Mutations in an antibody Fv modelled against Pedobacter cytochrome b5

The binder, an antibody Fv, covered a surface of helices and loops on cytochrome b5 from Pedobacter, where aromatic and aliphatic side chains lay among charged ones. No binding measurements entered this work; every structure and outcome was computed.

Target sequence: MELPVYTKQQLALRNGQDKPQIWVAFKGVIYDVGESRLWRNGKHYEHWAGQDLTEELLDAPHTEAVFEKFTPVGRLNV

Starting Fv: VH: QVQLKESGPGLVAPSQSLSITCTVSGFSLTRYGINWVRQPPEKGLEWLGMIWPGGDTEYNSALKSRLSITKDNSKSQVFLKMNSLQTDDTARYYCAMVTPLIYSTYWGQGTLVTVSA VL: NIMMTQSPSSLAVSAGEKVTMSCKSSQSLLTSNGLGSFLAWYQQKPGQSPKLLIYWNDIRNSGVPDRFTGSGSGTDFTLTINSVQTEDLAVYYCHQDKSLPTFGGGTKLEIK

The prefixes H: and L: mark the binder's heavy and light chains, and unprefixed residues belong to the target. Numbering runs sequentially along each chain rather than following an antibody scheme. Each mutant was made from, and compared with, the best design so far, termed the template.

Initially, the heavy chain lay over R37, L38, W39, Y45 and W48, with H:L101 of CDR-H3 reaching L57, V66 and F67. The light chain covered E35, S36 and residues between A65 and T71.

As a result of H:Y32G and H:Y103V, predicted affinity was neither gained nor lost, and the template was kept. H:Y32 in CDR-H1 had rested against W48, whereas glycine only grazed Y45. H:Y103 in CDR-H3 had hydrogen-bonded to R37 and leaned on L38, which valine hardly reached. Backbone hydrogen bonds from H:G33 and H:V98 to Y45 also disappeared. Both tyrosines seemed dispensable in this pose, although the contacts did not explain why these losses cost so little.

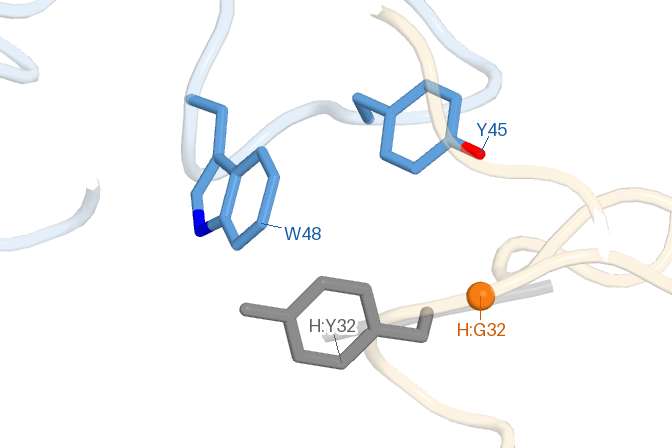
H:Y32G beside Y45 and W48, with the old side chain in gray, the new residue in orange and target residues in blue. These views use one predicted model apiece and draw its polar contacts as dashes; the text follows the consensus of the predictions, so the two can differ.

All told, the H:G54R/L:F38M mutant was predicted to bind far more weakly, and no reliable complex emerged. H:G54 in CDR-H2 had lain at the edge of K43 and H44, while L:F38 in CDR-L1 had rested on E35 and S36. Arginine may have brought unwanted bulk and positive charge near K43, or flexible methionine may have replaced the flat ring poorly.

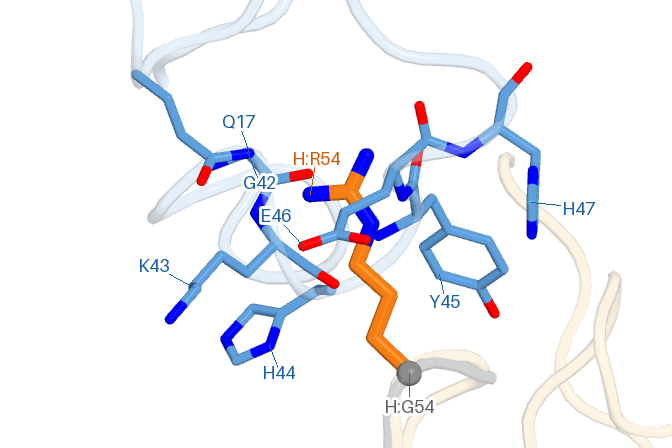
H:G54R laid onto the template's pose, with Q17 and the stretch from G42 to H47.

After L:N33Y and L:R60S, the modelled binder held the target more loosely than the template did. L:N33 in CDR-L1 had hydrogen-bonded to T71 and the backbone of K69; tyrosine merely lay against T71. Position L:60 in CDR-L2 only brushed H62 with either side chain. The loss of the compact amide's hydrogen bonds was the likelier cause, though it was not tested alone.

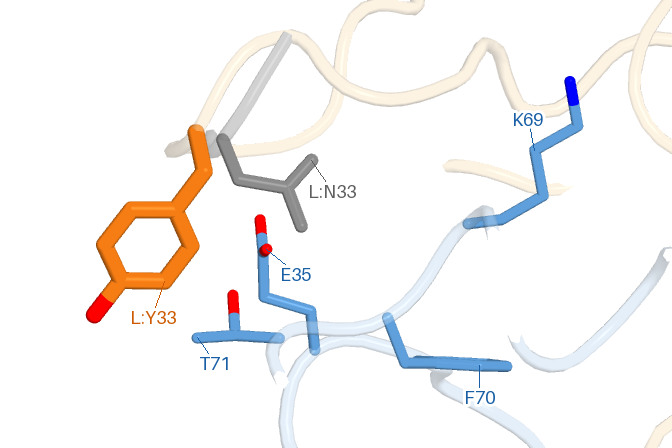
L:N33Y near E35, K69, F70 and T71.

When H:L101V and L:K98L were made, predicted binding was comparable, so the template stayed. The shorter valine retained L57 and V66 but no longer reached F67. In CDR-L3, L:K98 had skirted R37 and R40, and leucine skirted only R37. The backbone of H:R31 gained a hydrogen bond to W48, while those from H:G33 and H:V98 to Y45 were lost. This hydrophobic patch apparently tolerated a smaller aliphatic residue.

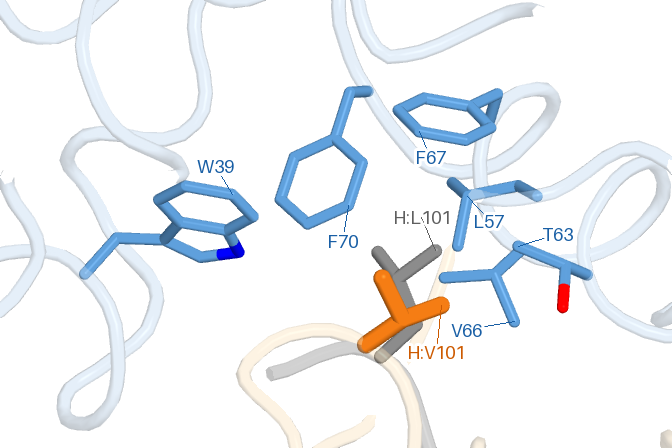
H:L101V among W39, L57, T63, V66, F67 and F70.

The modelled complex suggested that H:R31S with L:T31P loosened binding relative to the template. In CDR-H1, serine preserved the contact of H:R31 with W48 but could not form its salt bridge to E56. In CDR-L1, L:T31 had lightly touched E35 and K69, and proline touched only E35. The missing ion pair may have mattered in this pose, or proline may have constrained the light-chain loop.

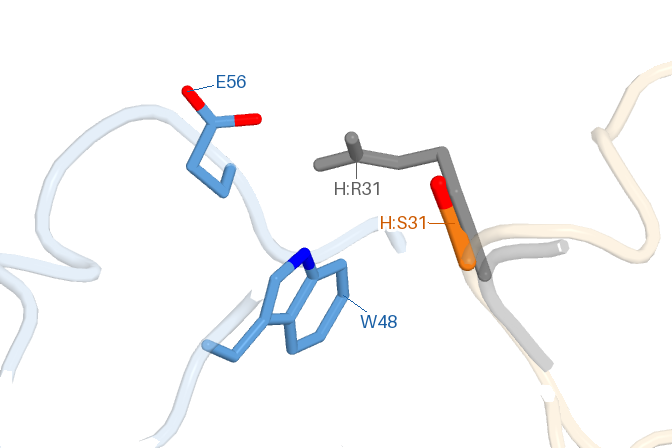
H:R31S beside W48 and E56.

L:G36D and L:D97N were tried together; computed binding dropped sharply, leaving no trustworthy pose. L:G36 in CDR-L1 had only grazed K69, and L:D97 in CDR-L3 had been peripheral to R37 and L38. Such faint contacts did not account for the result. Glycine permits backbone conformations that other residues disfavor, so loop shape may have suffered, and neutralizing the aspartate may have removed an attraction to R37.

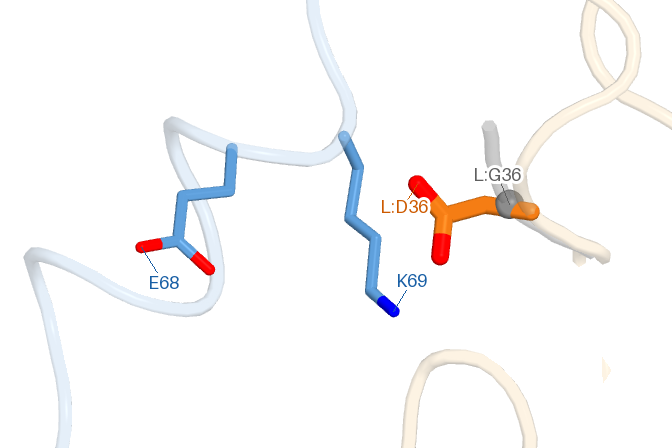
L:G36D laid onto the template's pose, near E68 and K69.

As a result of L:N33H and L:I59T, much predicted affinity was lost, and the binder could not be placed with confidence. The mutations removed the asparagine that bonded to K69 and T71, and a CDR-L2 isoleucine that lay against A65, V66 and K69. Histidine, like tyrosine earlier, may have fitted the asparagine's site poorly, while the smaller, polar threonine would offer the helix less hydrophobic surface.

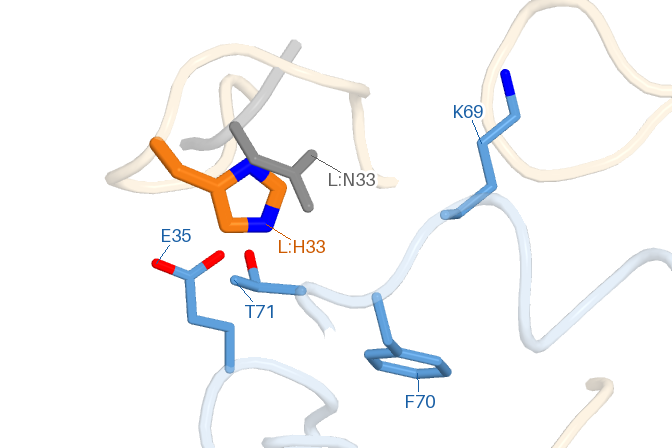
L:N33H near E35, K69, F70 and T71.

All told, the H:Y32L/L:D97V mutant bound far more weakly by prediction, with no dependable pose. It gave up the tyrosine against W48 and the aspartate near R37. Since glycine had been tolerated at H:32, loss of the ring alone was an unconvincing explanation. Leucine may have fitted badly, but both mutants lacking L:D97 had fared poorly, suggesting a role for that residue beyond its marginal contacts.

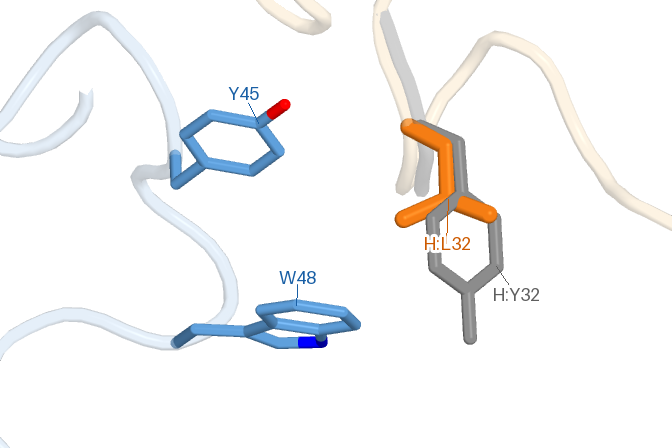
H:Y32L laid onto the template's pose, beside Y45 and W48.

After H:Y32K and L:G36I, the predicted hold on the target was far looser than the template's, and the pose was again uncertain. Lysine put a charge where tyrosine had met W48, and isoleucine put a branched side chain where glycine had approached K69. Either could have been responsible, although the recurrence of a large loss on replacing L:G36 was consistent with a need for glycine there.

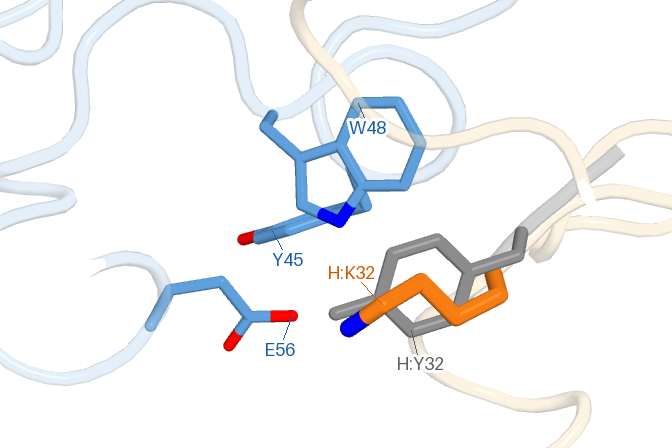
H:Y32K near Y45, W48 and E56.

When H:W52F and L:S37N were made, predicted binding was better, and this mutant became the template. H:W52 in CDR-H2 had contacted R37, L38, H44 and Y45 and hydrogen-bonded to the L38 backbone. Phenylalanine gave up that bond and R37 but kept the remaining packing. H:M50 gained contact with Y45, and the H:R31 backbone bonded to W48. The smaller ring may have let the heavy chain settle more comfortably. Position L:37 in CDR-L1 made no consistent target contact before or after, but an indirect contribution could not be excluded.

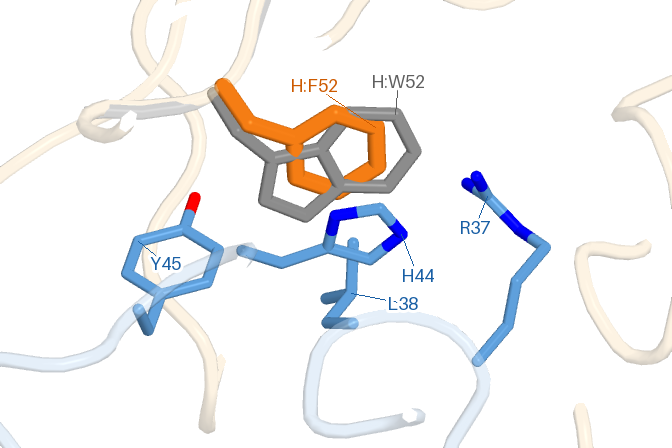
H:W52F among R37, L38, H44 and Y45.

The modelled complex suggested that H:R31D with H:G33N tightened binding relative to the new template, and both were carried forward. H:R31 had formed a salt bridge to E56 and a backbone hydrogen bond to W48; aspartate instead lay against H47 and hydrogen-bonded to it. H:G33 had bonded to Y45 through its backbone, whereas asparagine only brushed L38.

The surrounding interface rearranged as well. H:F52 now lay on R40 and N41, and the H:G54 backbone bonded to N41, while H:Y32 left W48 and H:M50 left L38 and Y45. The gain probably reflected this new seating, which neither mutation could be credited with alone. Unlike the serine mutant, this one had found new polar partners in exchange for E56.

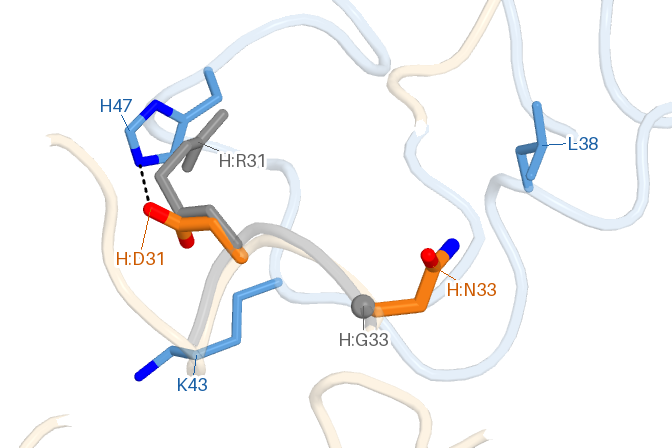
H:R31D and H:G33N near L38, K43 and H47, with the old binder laid onto the new pose.

H:F52L and L:L35M were tried next; binding dropped in the model. Leucine at H:52 still met R40 and N41, and methionine at L:35 in CDR-L1 still met K69, so the contacts offered no clear explanation. A flat phenyl ring may have suited the arginine and amide groups better than a branched chain, or methionine's flexibility may have carried a cost.

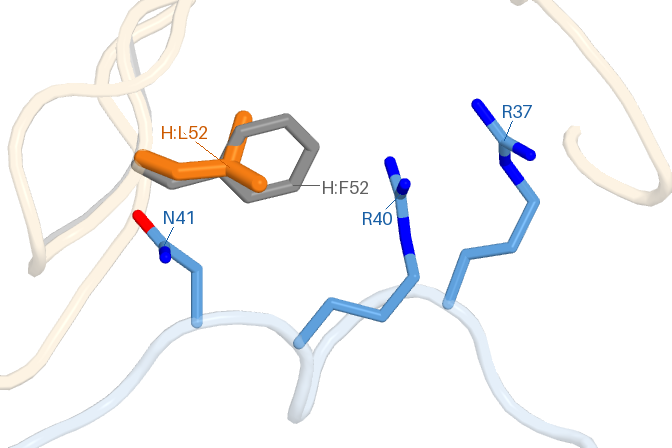
H:F52L near R37, R40 and N41.

As a result of H:L101F and L:L100Y, a large amount of predicted affinity was lost. In this template, H:L101 nestled among V33, W39, W48, F67 and F70. Phenylalanine kept W39 and F67 but exchanged the others for L57 and V66. H:I102 lost W48, and the H:G54 and H:G55 backbones lost their bonds to N41, although H:P53 gained Y45. Position L:100 in CDR-L3 remained marginal to R37. Given the earlier tolerance of valine at H:101, the ring may have been too bulky to sit as leucine did, displacing the neighboring loop.

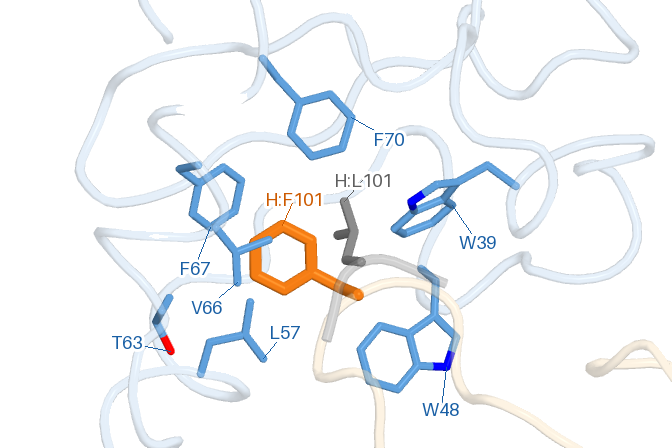
H:L101F among W39, W48, L57, T63, V66, F67 and F70.

All told, the H:G55L/H:Y103I mutant was predicted to bind more weakly. H:G55 in CDR-H2 had hydrogen-bonded to N41 through its backbone; leucine made no lasting contact, and the bond from H:G54 was lost too. Isoleucine at H:103 maintained the tyrosine's contact with L38. H:L101 slipped from V33 and W48, while H:I102 gained T63 and V66. Disruption of the glycine-rich turn against N41 seemed the more plausible cause.

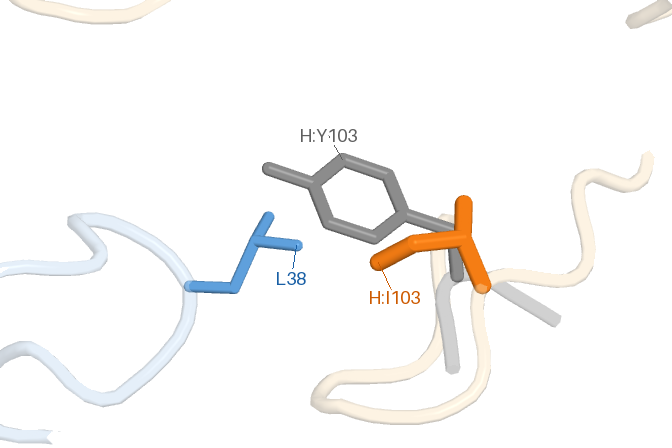
H:Y103I beside L38.

After H:Y103N and L:G36L, the binder was expected to hold the target far more loosely than the template did, and no credible pose was obtained. Asparagine replaced the tyrosine on L38 with a small polar group, probably a poor match for that hydrophobic side chain. Leucine replaced the glycine bordering K69. Every mutant altered at L:G36 had lost a reliable pose, which implicated this position, although each carried a second mutation.

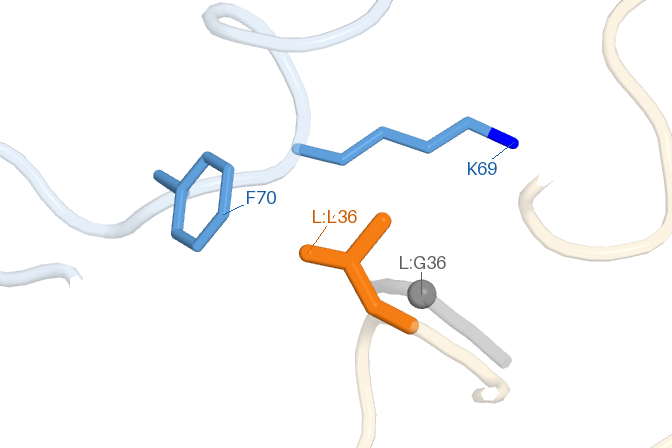
L:G36L near K69 and F70.

The best design overall carried H:R31D, H:G33N, H:W52F and L:S37N. It was predicted to bind far better than the starting Fv, and its interface was modelled with confidence.

Final Fv: VH: QVQLKESGPGLVAPSQSLSITCTVSGFSLTDYNINWVRQPPEKGLEWLGMIFPGGDTEYNSALKSRLSITKDNSKSQVFLKMNSLQTDDTARYYCAMVTPLIYSTYWGQGTLVTVSA VL: NIMMTQSPSSLAVSAGEKVTMSCKSSQSLLTSNGLGNFLAWYQQKPGQSPKLLIYWNDIRNSGVPDRFTGSGSGTDFTLTINSVQTEDLAVYYCHQDKSLPTFGGGTKLEIK

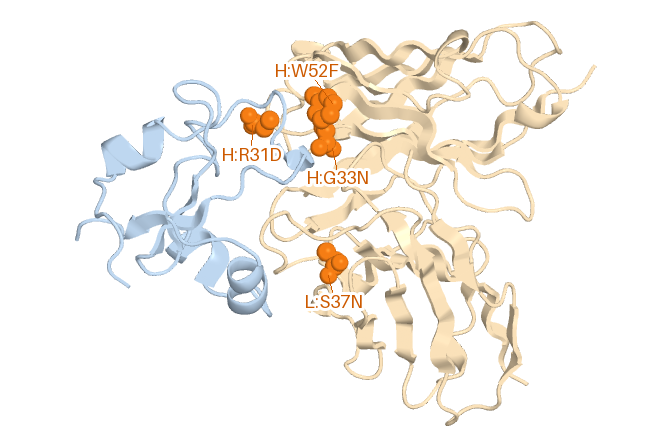
The final complex, with the target in pale blue, the binder in pale orange and side chains differing from the start as orange spheres.

The predictions favored a hydrophobic center with a polar rim. At the center, aliphatic H:L101 fitted among V33, W39, W48, F67 and F70, supported by H:P100 on L38 and W39, H:I102 on W48 and H:Y103 on L38. At the rim, they favored a phenyl ring at H:52 against R40 and N41, glycines at H:54 and H:55 offering backbone hydrogen bonds to N41, and H:D31 at H47 in combination with H:N33. Acidic H:E58 paired with R37 and R40, and L:D58 with K69, though neither was varied. On the light chain, small polar L:S32 and L:N33 served E35, T71 and the K69 backbone, while hydrophobic L:L35, L:F38, L:Y55, L:W56 and L:I59 covered the adjoining surface.

With the caution that all mutations came in pairs, the predictions argued against an aromatic ring at H:101 or L:33, leucine at H:52, a small polar residue at H:103 and bulky residues at H:54 or H:55. They also favored leaving L:G36 and L:D97 unchanged, however little those residues touched the target.